Client: My target is the LSM domain-containing protein from Hexamita inflata: MKLLSFLQGLKNQRVKIELKSHYVIEGTVSNVDAYMNVFLLNATIFNNGNELQKVDTIAIRGSTIADVQFSDDFNVDLYLSKAYSKEQAKQK

My starting minibinder is: SNFPYRLSLDPERQIRELRKVAPRVLSPEEAERKLKILERLKEKEKNGEELSDDDIADILMINMIIRNN

A model of the two together, with the target as the first chain:
Amino acid sequence: MKLLSFLQGLKNQRVKIELKSHYVIEGTVSNVDAYMNVFLLNATIFNNGNELQKVDTIAIRGSTIADVQFSDDFNVDLYLSKAYSKEQAKQK
Amino acid sequence: SNFPYRLSLDPERQIRELRKVAPRVLSPEEAERKLKILERLKEKEKNGEELSDDDIADILMINMIIRNN
Repeated sequence: MKLLSFLQGLKNQRVKIELKSHYVIEGTVSNVDAYMNVFLLNATIFNNGNELQKVDTIAIRGSTIADVQFSDDFNVDLYLSKAYSKEQAKQK
Repeated sequence: SNFPYRLSLDPERQIRELRKVAPRVLSPEEAERKLKILERLKEKEKNGEELSDDDIADILMINMIIRNN
């Protein structure tokens, strides 16, 4: 599965994204463009566990992402299973 | 909000977690192949190289193995 496709499948999900710089951004994924910019709505930016700022929108370069955390209402196992099955079908 | 489910794109963390799970769910040969993948990705990250889409697919598949076992 391509990184772009993985990120696009998170549209409309509330996530916490930890960057390689160790900043954490919690927000709702609104869009992922062809350049792998991930747009979050109603985002809160954290550093060292401290809230720095709230912004209406923020763009994150996909290559800067270290971890993605999902809320307890998101079935991450089902999402990964669907992504894996789709990748196997393409290889046929 | 509660965010209990984490997926890591960090190969070093995945190596540690895979070593714990692999004896129970993978053959020695499968485990070796997957660990070699993660070691290569760890080296790429150490050298400042960006992970490819194929590298991300490998990381996600390995996350599935770890989380389901």

Consultant: The structures and effects we discuss are a model's predictions, plausible but unverified by experiment.

Client: Can I order F to V at position 3, P to K at 4 and M to L at 64 without losing binding? F3 lies against a target patch including V15, K16 and F70, P4 against its S71 and D72, and M64 against its L80 and Y84.

Consultant: No, predicted binding drops sharply, and the mutant has no reliable pose. Valine may be too small to replace the ring, but the replacements can't be judged separately.

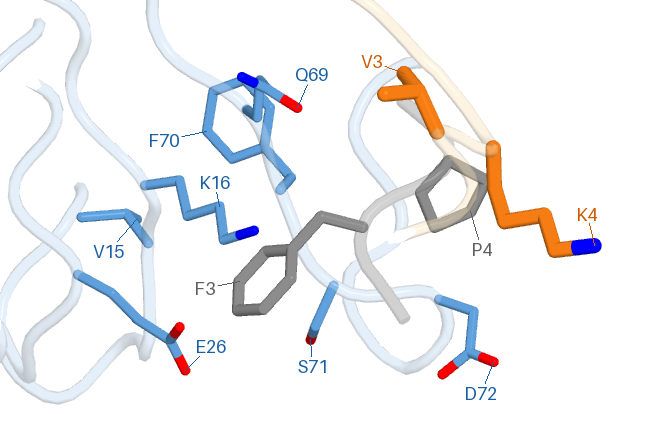
F to V at 3 and P to K at 4, overlaid on the parent's pose near target V15, K16, F70 and S71, with old side chains gray, new ones orange and the target blue. In every panel, a dashed line is a polar contact in that particular model; the description keeps to bonds found in a majority of the models.

Client: Is R to F at position 6, L to Q at 7 and L to I at 60 better or worse than the parent? R6 forms salt bridges with target E18 and D67, while both leucines touch target F6 and L80.

Consultant: Far worse in the prediction, with no convincing placement. Removing a charge pair and putting a polar group on a greasy surface could both contribute.

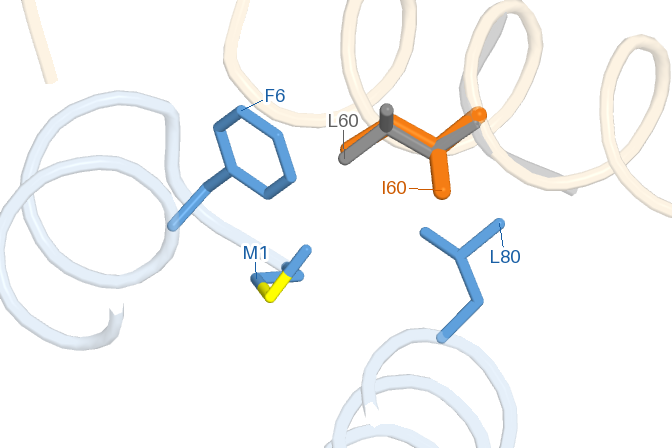
L to I at 60, overlaid on the parent's pose beside target M1, F6 and L80.

Client: Does F to Y at position 3 hold on more tightly? That loop residue covers target R14 to K16, E26 and Q69 to S71.

Consultant: Seemingly not; the modelled grip stays similar. Tyrosine keeps those contacts and adds a hydrogen bond to target E26, while binder L9 loses target I65. The ring probably matters more than the hydroxyl.

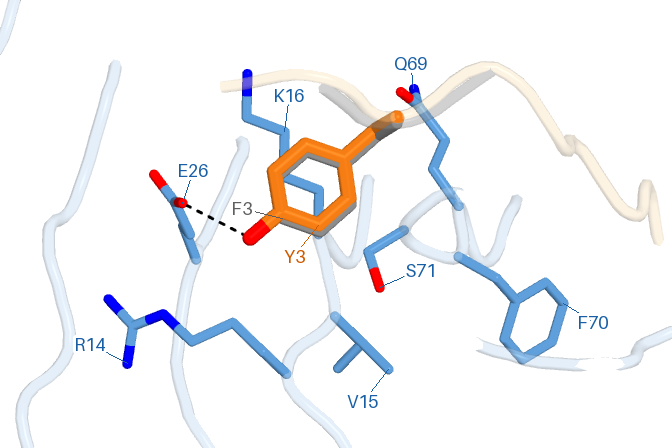
F to Y at 3, with target R14, K16, E26 and F70.

Client: Can I safely order Y to N at position 5, L to K at 9 and R to E at 13? Y5 and L9 make backbone hydrogen bonds to target F70 and A66, and R13 pairs with target D67.

Consultant: No, expect a large loss; the model can't settle on a pose. Nonpolar packing is presumably lost, and glutamate could repel D67.

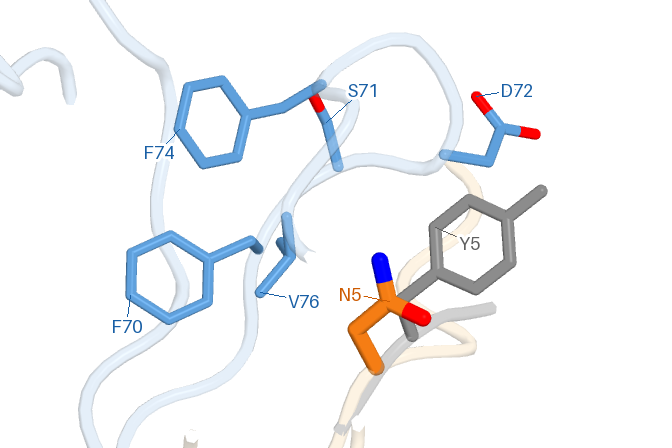
Y to N at 5, near target F70, D72 and V76.

Client: Is M to E at position 64 better or worse? This third-helix residue rests on target L80 and Y84.

Consultant: Neither; predicted binding is about the same. Glutamate only grazes L80, suggesting that methionine's packing contributes little.

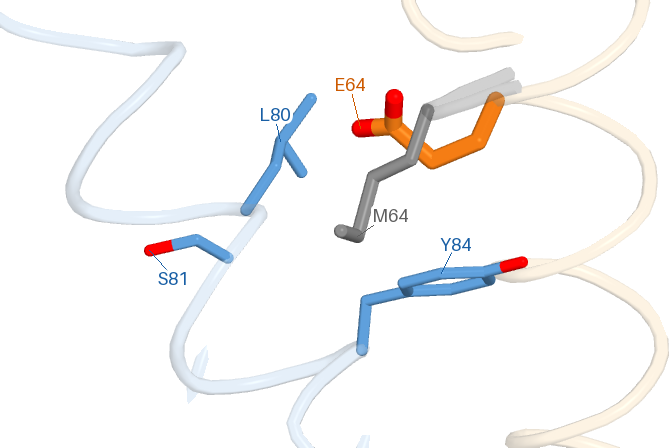
M to E at 64, near target L80, S81 and Y84.

Client: Does N to H at position 2 tighten the hold? N2 hydrogen-bonds to target D72 through backbone and side chain.

Consultant: Apparently not; the computed grip is similar. Histidine keeps just the backbone bond, so the other seems dispensable.

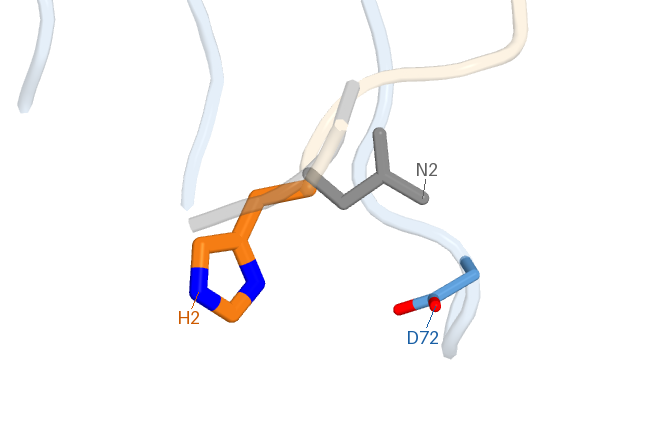
N to H at 2, beside target D72.

Client: Can I order P to V at position 4, L to V at 60 and N to H at 68 without worry? P4 touches target S71 and D72, L60 its F6 and L80, and N68 just brushes its D77.

Consultant: No, binding likely drops, and the pose becomes uncertain. Valine at 60 may fall short of its partners, though nothing isolates that replacement.

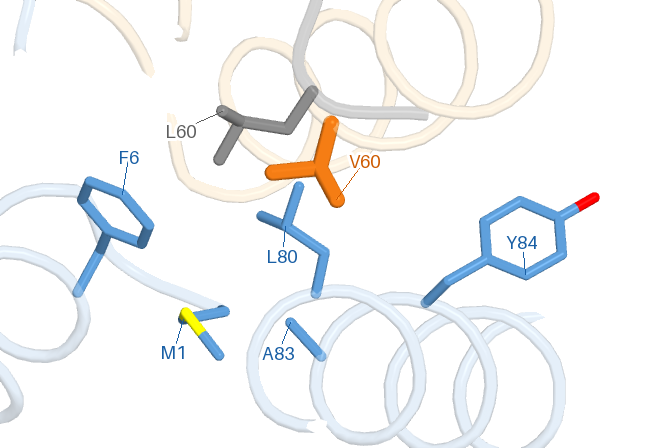
L to V at 60, near target F6, L80 and Y84.

Client: How does M to Y at position 64, again facing target L80 and Y84, compare with the parent?

Consultant: About level in the model. Tyrosine meets target L80 and S81, while binder L60 loses L80. This position appears tolerant.

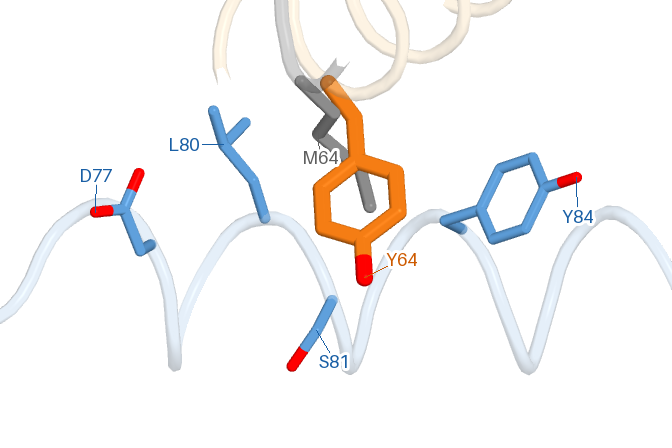
M to Y at 64, with target L80, S81 and Y84.

Client: Does L to F at position 9 grip more tightly? L9, just past the binder's strand, touches target I65 and bonds to the backbone of its A66.

Consultant: Seemingly yes; predicted binding improves, making this the parent. Phenylalanine keeps both interactions and adds packing against target L3 and A66, probably filling that nonpolar space better. Binder I56 also gains target K2, while M64 loses target Y84.

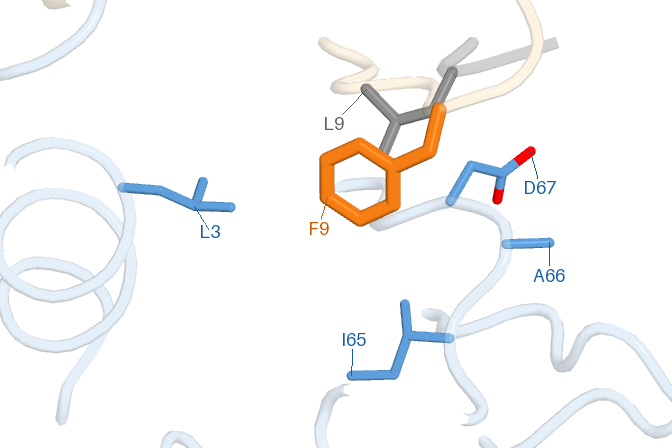
L to F at 9, among target L3, I65 and A66.

Client: Is A to R at position 57 safe to order? A57, in the third helix, sits against target Y79.

Consultant: No, computed binding falls steeply, leaving no dependable pose. A long, charged side chain probably doesn't fit where these helices meet.

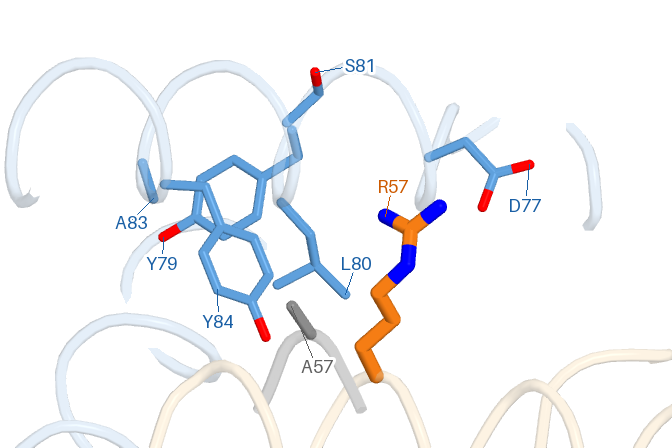
A to R at 57, near target Y79, L80 and A83.

Client: Is L to Y at position 7 better or worse? This strand residue touches target F6 and pairs with the backbone of target V68.

Consultant: Better, by prediction, so it becomes the parent. Tyrosine keeps both and reaches target L3, while binder F9 gains target L7. The ring plausibly extends the nonpolar cluster.

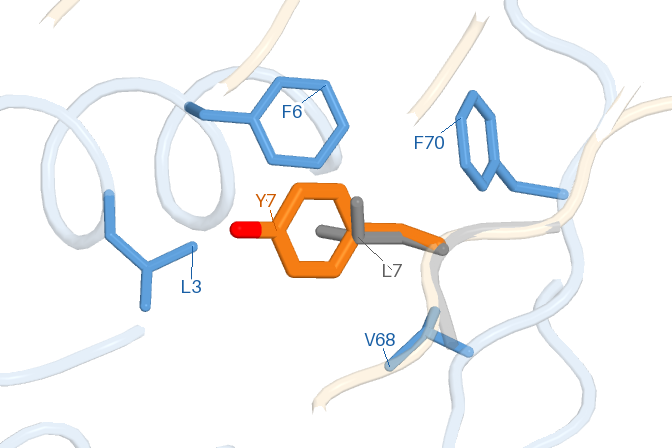
L to Y at 7, with target L3, F6 and V68.

Client: Does Y to L at position 5, Y to I at 7 and S to Y at 52 hold tighter? Y5 contacts target F70 to D73 and V76, Y7 its L3 and F6, and S52 barely reaches its K2.

Consultant: Seemingly not; the predicted grip loosens greatly, with no clear pose. Losing both strand rings may be costly, but the new bulk at 52 could matter too.

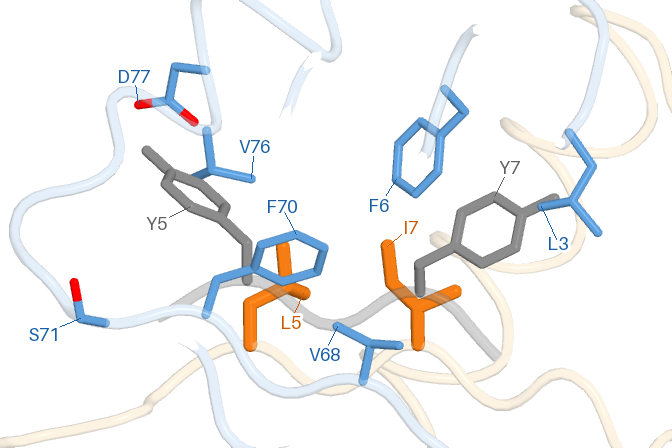
Y to L at 5 and Y to I at 7, near target F6, F70 and V76.

Client: Can I order Y to L at position 7, P to F at 11 and D to E at 53? Y7 touches target L3 and F6, P11 has no lasting target contact, and D53 meets target Y79 and forms a salt bridge with its K2.

Consultant: Yes, binding should improve, and this is now the parent. Binder L7 gives up target L3, F11 makes no lasting contact, and E53 switches its salt bridge to target K82. Glutamate's reach may help, but no replacement earns the credit alone.

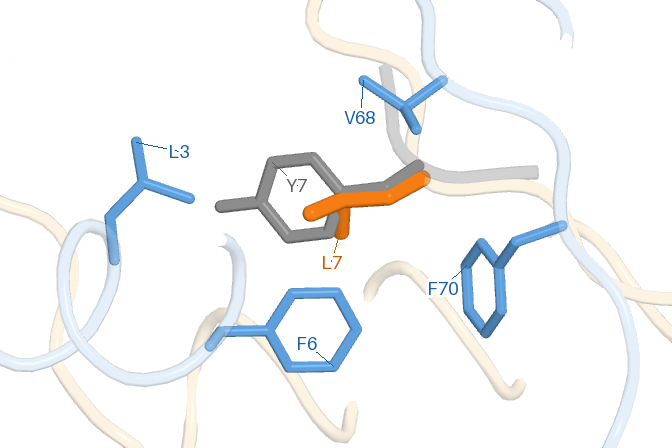
Y to L at 7, with target L3, F6 and V68.

Client: Is D to E at position 10 better or worse? This loop residue skims target A66.

Consultant: Neither, the model suggests. Glutamate settles against A66, while binder R67 loses its hydrogen bond to target Q69, perhaps an even trade.

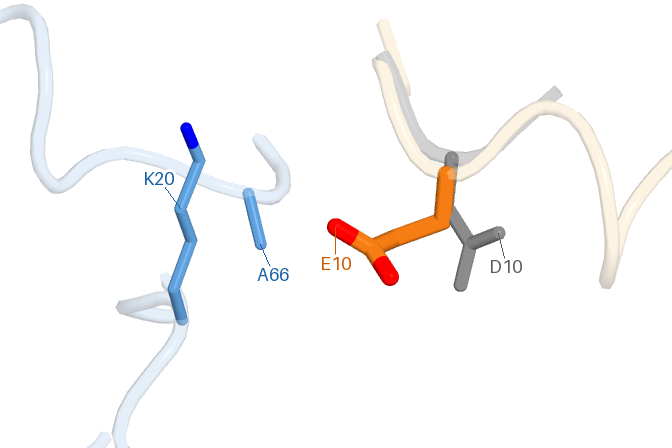
D to E at 10, near target K20 and A66.

Client: Does E to D at position 53, I to F at 56 and A to V at 57 strengthen the hold? All touch target Y79; E53 also pairs with its K82, and I56 meets its K2, L3 and F6.

Consultant: Seemingly not; the computed grip is far looser. All three leave Y79, the K82 bridge goes, and binder L60 loses target F6 and F70. Added bulk may displace the helix, and new contacts with target A83 and K86 evidently don't compensate.

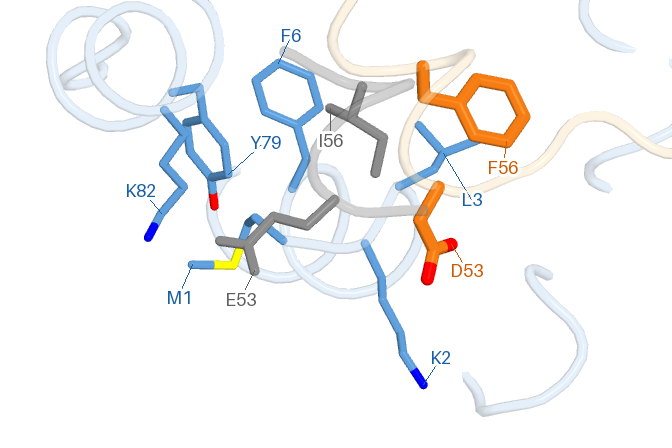
I to F at 56 and E to D at 53, near target L3, F6, Y79 and K82.

Client: Can I order L to M at position 60 without concern? L60 nestles among target F6, F70 and Y79.

Consultant: No, binding likely drops a lot. Methionine keeps those partners, though binder F9, E53 and R67 lose target I65, Y79 and Q69 respectively. Leucine's branched shape may fit better, but the contacts don't fully explain so large a loss.

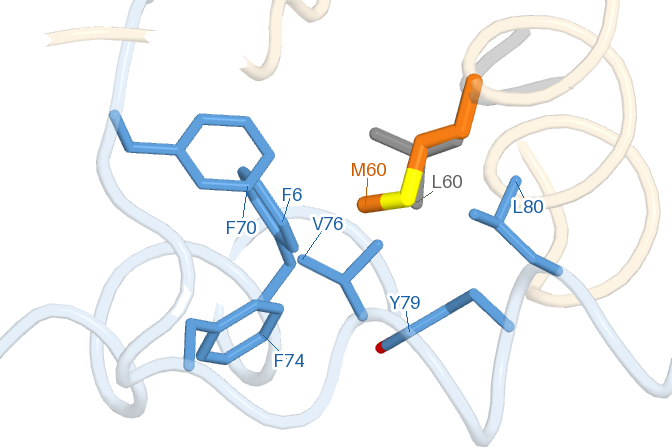
L to M at 60, among target F6, F70 and Y79.

Client: Is L to K at position 7 better or worse? The leucine touches target F6 and bonds to the backbone of its V68.

Consultant: Predicted to be much worse, without a trustworthy pose. This nonpolar site accepts leucine or tyrosine, but probably resists burying a charge.

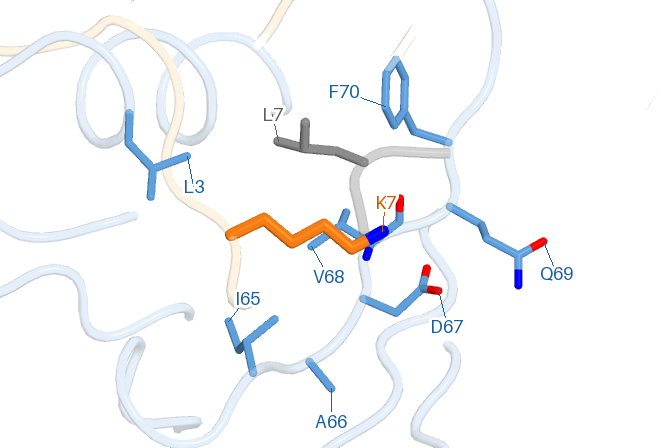
L to K at 7, overlaid on the parent's pose near target L3, V68 and F70.

Client: Does F to Y at position 3, L to I at 7 and K to L at 34 hold more tightly? F3 covers the patch around target K16, L7 touches target F6, and second-helix K34 pairs with target E87.

Consultant: Apparently not; the modelled grip loosens. Y3 bonds to target E26 and I7 adds target F70, but the E87 bridge disappears and binder F9 loses its packing on target A66. Tyrosine alone was neutral in an earlier parent, so the other replacements are likelier causes.

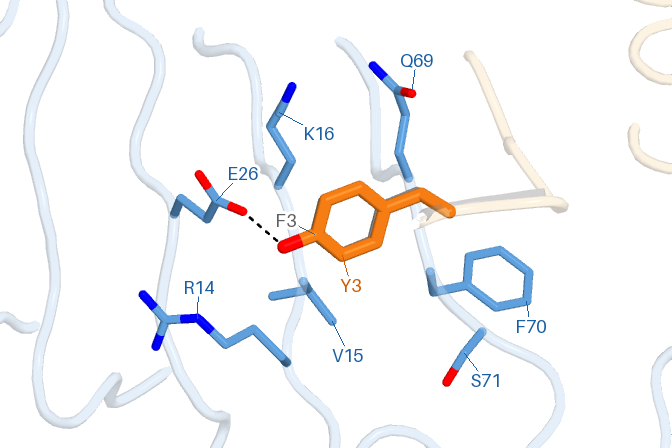
F to Y at 3, with target R14, K16, E26 and F70.

Client: Can I order F to S at position 3 without losing binding? The ring spans target R14 to K16, E26, Q69 and F70.

Consultant: No, expect a steep drop. Serine makes no lasting contact, and binder P4 loses target S71. The ring seems to anchor this end.

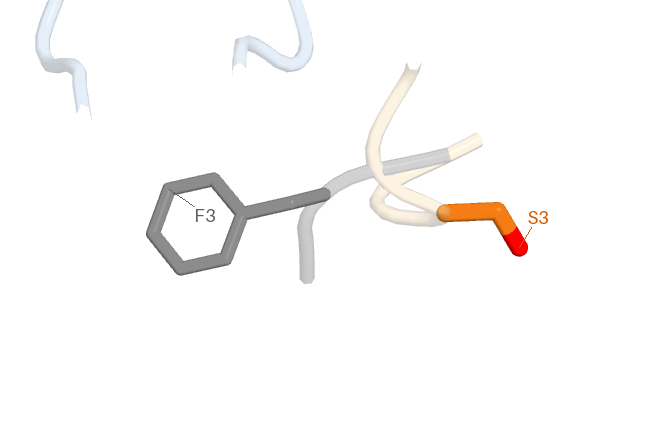
F to S at 3, with the parent overlaid on the mutant's pose.

Client: Which design comes out best?

Consultant: The one carrying L to F at 9, P to F at 11 and D to E at 53. It has a confident modelled interface and is predicted to bind far better than the start: SNFPYRLSFDFERQIRELRKVAPRVLSPEEAERKLKILERLKEKEKNGEELSEDDIADILMINMIIRNN

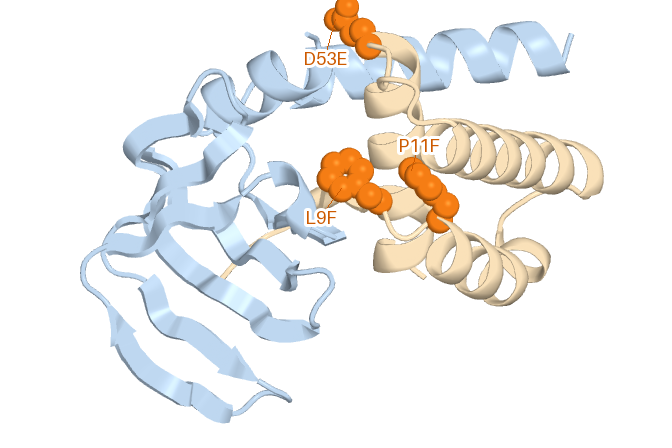
The final complex, with the target pale blue, the binder pale orange and side chains that differ from the start as orange spheres.

Client: What does this target want from a binder?

Consultant: The predictions favor a strand whose backbone pairs with target F70, V68 and A66 through binder positions 5, 7 and 9. They favor an aromatic ring at 3, leucine or tyrosine at 7, and phenylalanine at 9. On the third helix, they favor a small residue at 57 against target Y79, and leucine at 60 among target F6, F70 and Y79.

Binder Y5, R6, K34, E53 and I56 look worth keeping, though they only changed in combinations. Positions 2, 10 and 64 appear forgiving. The predictions argue against shrinking 3, putting a charge at 7, crowding 57 or reshaping 60.